Scientist: The target is an anti-anti-sigma regulatory factor from Hahella.

Target sequence: MSIDSQHDPEQNRLTLNGELTIYCAAEAKAPLLEHKDIDIDLSQLTELDGAGLQLLILAKRDRGARLVNASEAVNKVFSLTGLADMLE

Starting nanobody, numbered sequentially along the chain: QVQLQESGGGLVQAGGSLRLSCTYSGQTFSLFAMGWFRQAPGKERETVATILLFIDKPQYADAVKGRFTISRDNAKDTVYLEMNSLKPEDTAVYYCASQDLSQPIGEYTNWGQGTQVTVSS

Backbone model:
């Protein structure tokens, strides 16, 4: 259970790699909320739970993030929770 | 663990209204979602409405959209189901359930005992 983030300032993009879950939420919070109006690339996320979902929503709502390139795992979560319209 | 207690069921005539309550207690800081489910005699339990507690985002089954409203009063640790324009086919035992942050999304593992709703024609 681990999460990596890679920031590309030229594309204004933060790419998340791995599992965004309750087990890594404290580590993930700062990178997710550090930037304003950033694209968060979700293509490399393999797992997303309720804790991870709440962080993504917080980044979108409070920091203006856009949630782009959702993986199959991410799309499933957003579909099950009725939040698919929050994905770009 | 989270403890759930339903109330507010009863007998009501078609077209009437009823408000169900679900009070939650215990280890509630980790709650992700709550929902109302129902089971009529001879049928499988079905989802009626759910709410994501972090953002108070509701979802509804097609059969109840526009007639039922799920809501939360955080000060009272209570989730409500306001049921309007009730129909005989809404007759069922209604259950409150909760989902914790650590559980797979869509899996409700804490359940109340249920409350009977009967809609007469």
């Amino acid at each position: 259970m681990s999460i990596d983030s890679q920031h590309d300032p030229e594309q204004n993009r933060l790419t998340l790699n791995g599992e965004l879950t309750i087990y890594c939420a404290a580590e993930a919070k700062a990178p997710l909320l550090e930037h304003k109006d950033i694209d968060i690339d979700l293509s490399q996320l393999t797992e997303l739970d309720g804790a991870g979902l709440q962080l993504l929503i917080l980044a979108k709502r409070d920091r203006g993030a856009r949630l782009v390139n959702a993986s199959e795992a991410v799309n499933k979560v957003f579909s099950l929770t009725g939040l698919a319209d929050m994905l770009e | 663990q989270v403890q759930l207690q339903e109330s507010g069921g009863g007998l009501v005539q078609a077209g009437g209204s009823l408000r169900l309550s679900c009070t939650y207690s215990g280890q509630t800081f980790s709650l992700f979602a709550m929902g109302w489910f129902r089971q009529a005699p001879g049928k499988e339990r079905e989802t009626v409405a759910t709410i994501l507690l972090f953002i108070d985002k509701p979802q509804y089954a097609d059969a109840v959209k526009g007639r039922f409203t799920i809501s939360r009063d955080n000060a009272k640790d209570t989730v409500y189901l306001e049921m309007n324009s009730l129909k005989p086919e809404d007759t069922a035992v209604y259950y409150c359930a909760s989902q914790d942050l650590s559980q797979p999304i869509g899996e409700y593992t804490n359940w109340g005992q249920g409350t009977q709703v009967t809609v007469s024609s």

Colleague: All structures and outcomes here are computed predictions, not measurements.

Scientist: The first step is F54P/L101V/I105P. Binder F54 in CDR2 rests on target Q54 and I57. In CDR3, L101 touches target G50, and I105 target D49, V77 and L80. If these were the only differences, would predicted binding stay the same?

Colleague: No, predicted binding falls sharply, so the starting design stays. V101 gains backbone hydrogen bonds with target G50 and A51, but P54 loses target I57, and P105 trades target L80 for L53. Binder F32 and Q59 also leave target T81. Reduced nonpolar cover may be responsible.

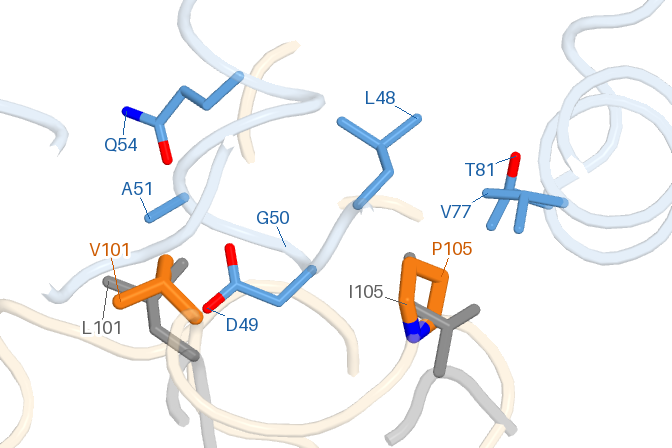
I105P and L101V near target G50, A51 and V77, with old side chains gray, new ones orange and target residues blue. These views use one predicted model apiece and draw its polar contacts as dashes; a bond that most other predictions lack is treated as absent in the text.

Scientist: Next is F32W/F54G/K57Q. Binder F32 in CDR1 covers target G50, L53, Q54 and T81. Binder F54 meets target Q54 and I57, while K57 touches target L83 and hydrogen-bonds to the backbone of target G82. Keep or toss?

Colleague: Keep; predicted binding improves, making this the current lead. The pose shifts, and W32 retains those contacts except T81. The backbones of binder G54 and I55 hydrogen-bond to target Q54, while binder Q57 touches target I57 and hydrogen-bonds to target R61. Removing the ring at 54 may let CDR2 settle against that helix, though no swap can be credited alone.

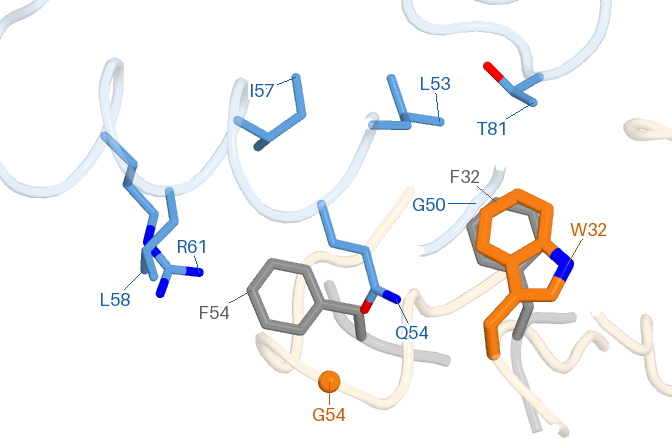
F32W and F54G beside target G50, L53, Q54 and I57.

Scientist: Take L52K/I55V/L101I. Binder L52 touches target Q54, I55 lies against target Q54, I57 and L58, and L101 meets target I22, G50 and A51. Is the target predicted to be held more firmly than by the current lead?

Colleague: No, far less firmly by prediction, so the lead stands. No reliable pose emerges. A charge at 52 or less nonpolar bulk at 55 could hurt, but that is conjecture.

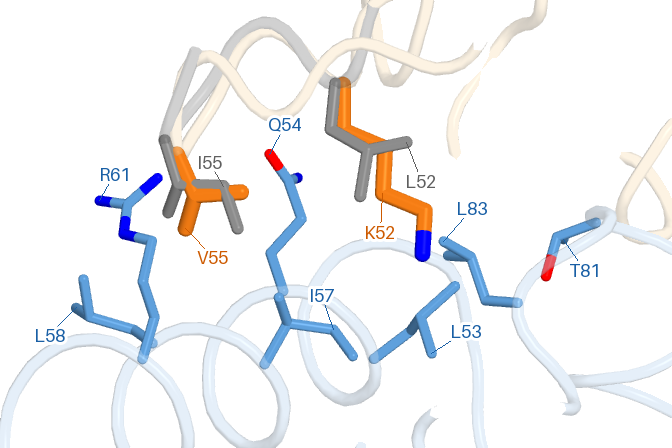
I55V and L52K laid onto the earlier pose, near target Q54, I57 and L58.

Scientist: Does W32V/L53T/L101I sacrifice predicted binding strength? Binder W32 covers target G50, L53 and Q54, the binder's own L53 only grazes target Q54, and L101 meets target I22, G50 and A51.

Colleague: Yes, a great deal of predicted strength, and we drop it. The binder's placement becomes uncertain. Valine offers much less surface than tryptophan, which may matter, although the other swaps could contribute.

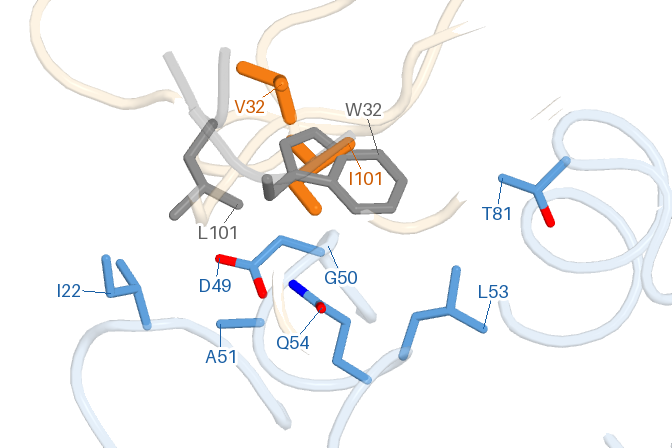
L101I and W32V near target I22, G50, L53 and Q54.

Scientist: Should G54D count as a predicted gain-of-binding variant? Binder G54 hydrogen-bonds to target Q54 through its backbone.

Colleague: Yes, it gains predicted binding and becomes the current lead. D54 keeps the backbone bond, adds a side-chain hydrogen bond and packs against target Q54. A short carboxylate suits a glutamine amide, which probably explains the gain. Binder L53 also forms a backbone bond to target Q54, while I55 loses its own. W32 reaches target T81, L101 trades target A51 for D49, and Q57 leaves target I57.

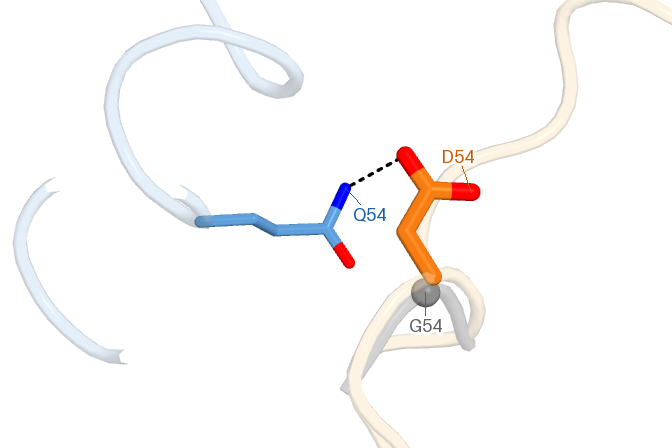
G54D beside target Q54.

Scientist: Binder I105 now sits against target D49, V77 and T81. With I105W as the only difference, would modelled binding stay the same?

Colleague: No, it is predicted to drop steeply, so isoleucine stays. W105 touches target V77 and L80 but loses D49 and T81. The broad ring probably cannot settle where the compact branched chain fits.

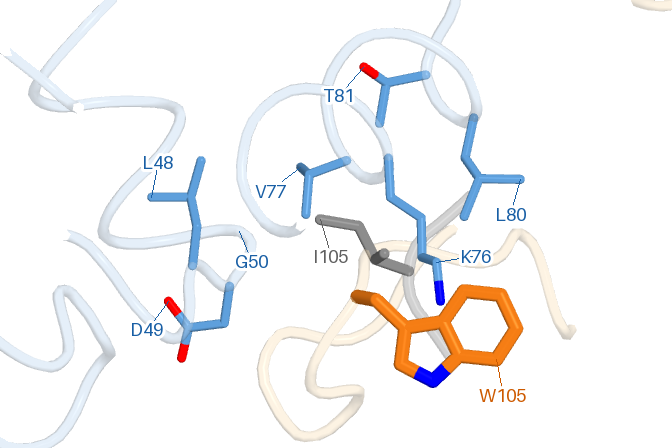
I105W near target D49, V77, L80 and T81.

Scientist: Binder I55 packs against target Q54, I57 and L58, and its backbone hydrogen-bonds to target R61. I55L: keep or toss?

Colleague: Toss; modelled binding is much worse. Leucine touches the same residues, but the R61 bond disappears, as does the backbone bond from binder L53 to target Q54. Isoleucine's particular shape may position the loop for those bonds.

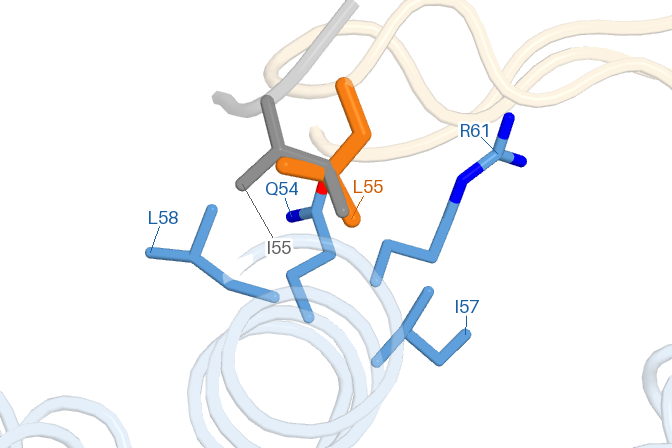
I55L against target Q54, I57, L58 and R61.

Scientist: Consider W32L/Q57K/L101P. Binder W32 covers target G50, L53, Q54 and T81, Q57 hydrogen-bonds to target R61, and L101 touches target I22, D49 and G50. Is the computed grip firmer than the current lead's?

Colleague: No, it is predicted to be far looser, and the lead is unchanged. The pose shifts. L32 keeps only target G50 and Q54, K57 returns to target G82 and L83, and P101 makes backbone bonds with target G50 and A51. Binder L53 and D54 lose their backbone bonds to target Q54, which may outweigh the new contacts.

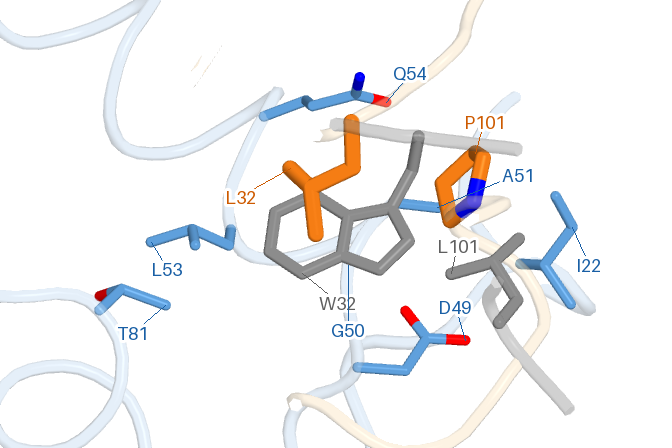
L101P and W32L near target I22, G50, A51 and Q54.

Scientist: Binder G106 in CDR3 just brushes target L80 and T81. Does G106V sacrifice predicted strength?

Colleague: Yes, the computed loss is large, so glycine stays. Valine packs against target L80, but the backbone bond to target Q54 passes from binder L53 to I55. Those contacts hardly explain such a loss; perhaps the loop needs glycine's flexibility.

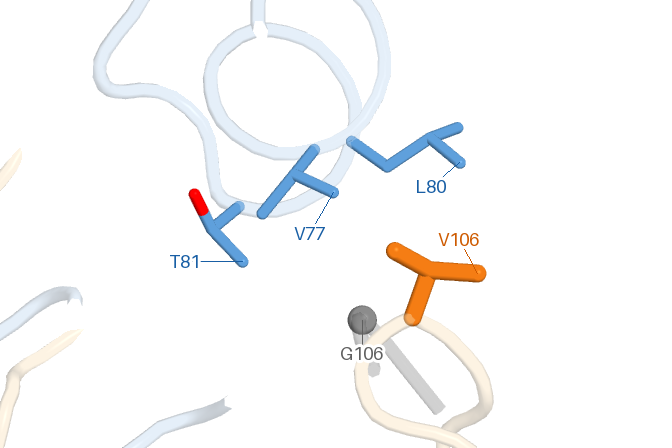
G106V near target V77, L80 and T81.

Scientist: Is L101F/I105L/G106A expected to be a gain-of-binding variant? Binder L101 meets target I22, D49 and G50, I105 meets target D49, V77 and T81, and G106 skims target L80 and T81.

Colleague: No, it loses heavily in the prediction and is discarded. There is no dependable pose. The swaps are all nonpolar, so CDR3 may need a specific shape as well as hydrophobicity.

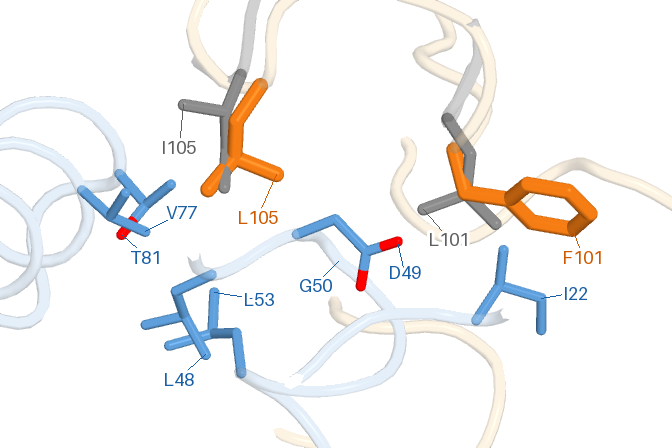
I105L and L101F near target I22, D49, V77 and T81.

Scientist: Would computed binding stay the same with L52P/I55V/D56S? Binder L52 touches target Q54, I55 contacts target Q54, I57, L58 and R61, and D56 lightly touches target R61.

Colleague: No, expected binding decreases greatly, and the lead holds. The complex cannot be placed with confidence. Proline could distort CDR2 and valine shortens the side chain at 55, but their effects cannot be separated.

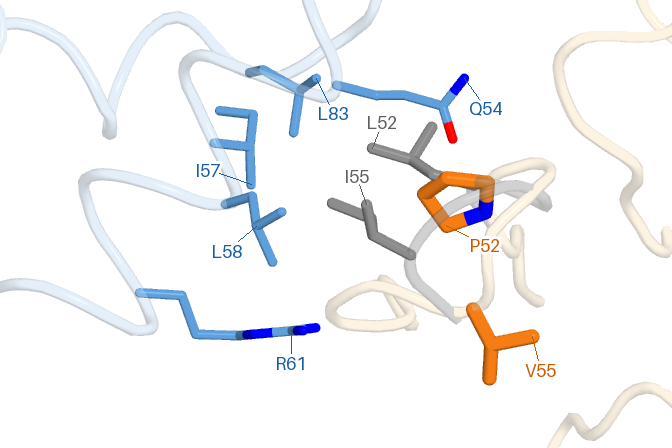
I55V and L52P laid onto the earlier pose, near target Q54, I57 and L58.

Scientist: L52Q/I55G/D56Y changes those same binder residues, which face target Q54, I57, L58 and R61. Keep or toss?

Colleague: Toss; predicted binding worsens greatly, with no trustworthy pose. Glycine removes the side chain that covered target I57 and L58, a plausible cost among the combined changes.

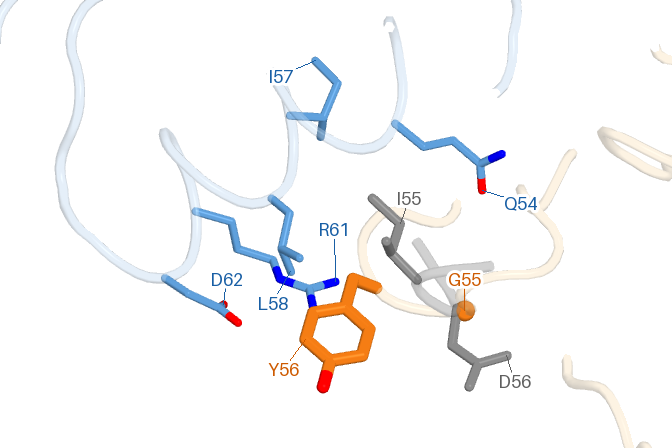
I55G and D56Y laid onto the earlier pose, near target I57, L58 and R61.

Scientist: Binder L52 packs only against target Q54. Is L52F expected to hold the target more firmly?

Colleague: No, much less firmly in the model, so leucine stays. The ring adds target I57 and L83, but binder W32 loses target T81, and binder L53 loses its backbone bond to target Q54. The extra bulk seems to displace useful neighbours.

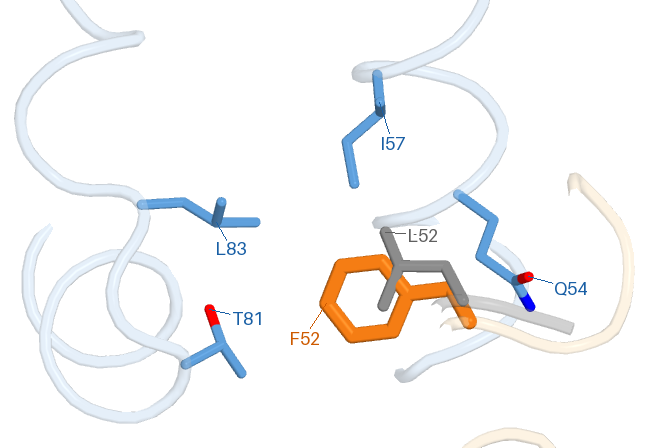
L52F among target Q54, I57, T81 and L83.

Scientist: Does W32Y/L52G/L101W sacrifice modelled strength? Binder W32 spans target G50, L53, Q54 and T81, L52 touches target Q54, and L101 meets target I22, D49 and G50.

Colleague: Yes, the predicted sacrifice is large, and we keep the lead. No convincing pose is found. A gap at 52 or crowding at 101 is possible, but neither is established.

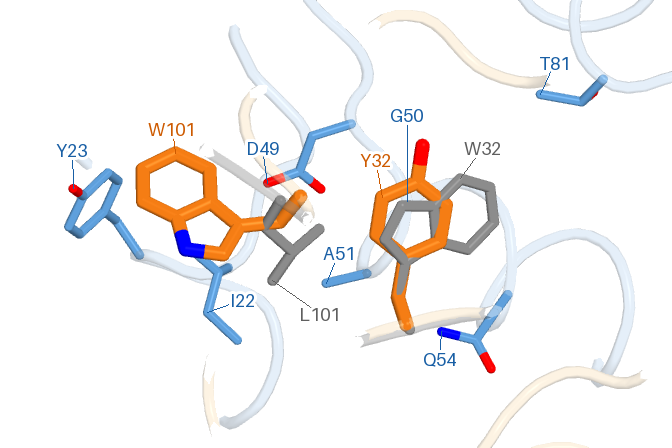
L101W and W32Y laid onto the earlier pose, near target I22, G50 and Q54.

Scientist: Binder D54 packs against target Q54 and hydrogen-bonds to it through both backbone and side chain. Is D54Y a predicted gain-of-binding variant?

Colleague: No, predicted binding falls a long way, so aspartate stays. Tyrosine keeps the backbone bond and reaches target A51, but the side-chain bond is gone. Binder W32 also stops packing against target Q54 and T81. A short hydrogen-bond acceptor probably fits here better than a ring.

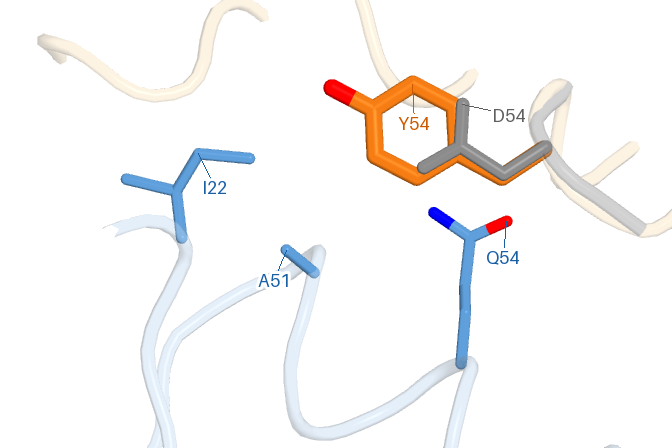
D54Y near target I22, A51 and Q54.

Scientist: Would D54T/I55L/I105T leave expected binding the same? Binder D54 bonds to target Q54, I55 contacts target Q54, I57, L58 and R61, and I105 meets target D49, V77 and T81.

Colleague: No, computed binding drops sharply, the pose is uncertain, and the lead remains. I55L was already costly alone, so this says little about either threonine.

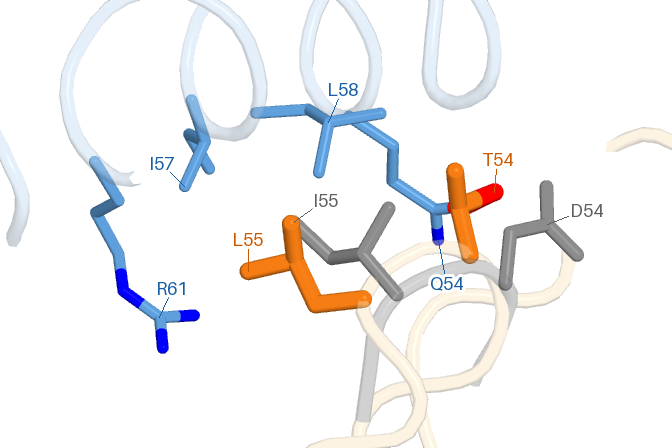
I55L and D54T near target Q54, I57, L58 and R61.

Scientist: Binder W32 covers target G50, L53, Q54 and T81, D54 bonds to target Q54, and Q57 bonds to target R61. W32F/D54P/Q57R: keep or toss?

Colleague: Toss; binding is predicted to be far worse, with no credible placement. Proline cannot make aspartate's side-chain bond, and arginine could repel target R61. Either might contribute.

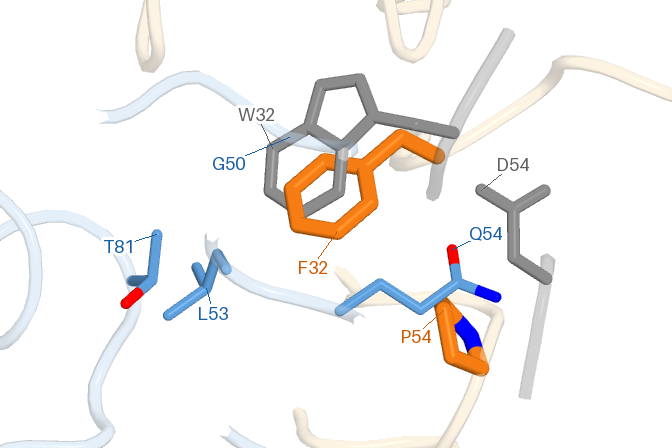
W32F and D54P near target G50, L53, Q54 and T81.

Scientist: Is I55H/Q59R/L101W predicted to bind more firmly? Binder I55 contacts target Q54, I57, L58 and R61, Q59 rests on target L83, and L101 meets target I22, D49 and G50.

Colleague: No, much less firmly by prediction, so it is set aside. Without a reliable pose, I can only suggest that polar histidine poorly suits target I57 and L58, or that tryptophan crowds target G50.

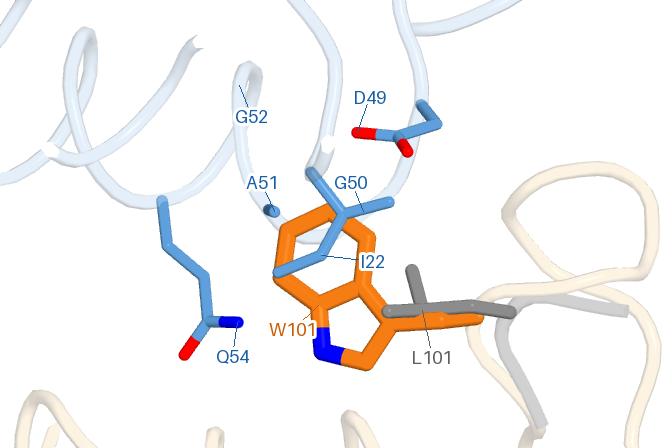
L101W laid onto the earlier pose, near target I22, D49 and G50.

Scientist: Which design is best overall?

Colleague: The lead from step five, carrying F32W/F54D/K57Q relative to the start. Its predicted binding is far better than the starting design's, and its interface is modelled with confidence.

Final sequence: QVQLQESGGGLVQAGGSLRLSCTYSGQTFSLWAMGWFRQAPGKERETVATILLDIDQPQYADAVKGRFTISRDNAKDTVYLEMNSLKPEDTAVYYCASQDLSQPIGEYTNWGQGTQVTVSS

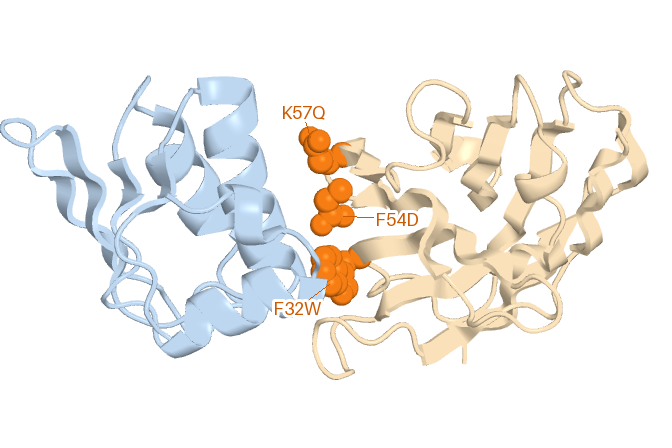
The whole final complex, with the target pale blue, the binder pale orange and side chains that differ from the start as orange spheres.

Scientist: What does this target want from a binder?

Colleague: The predictions favor a CDR2 fitted to the target helix bearing Q54, I57, L58 and R61. On the binder, that means aspartate at 54 and the backbone of 53 bonding to target Q54, leucine at 52, and isoleucine at 55 covering the nonpolar patch. Binder Q57 bonds to target R61, and W32 spans target G50, L53, Q54 and T81, though neither swap was tested alone.

They also favor medium-sized aliphatic side chains in CDR3, with binder L101 by target I22, D49 and G50, and I105 by target D49, V77 and T81, followed by glycine at 106. They disfavor phenylalanine at 52, tyrosine at 54, leucine at 55, tryptophan at 105 and valine at 106, so avoid adding bulk or changing shape at the expense of the existing hydrogen bonds and packing.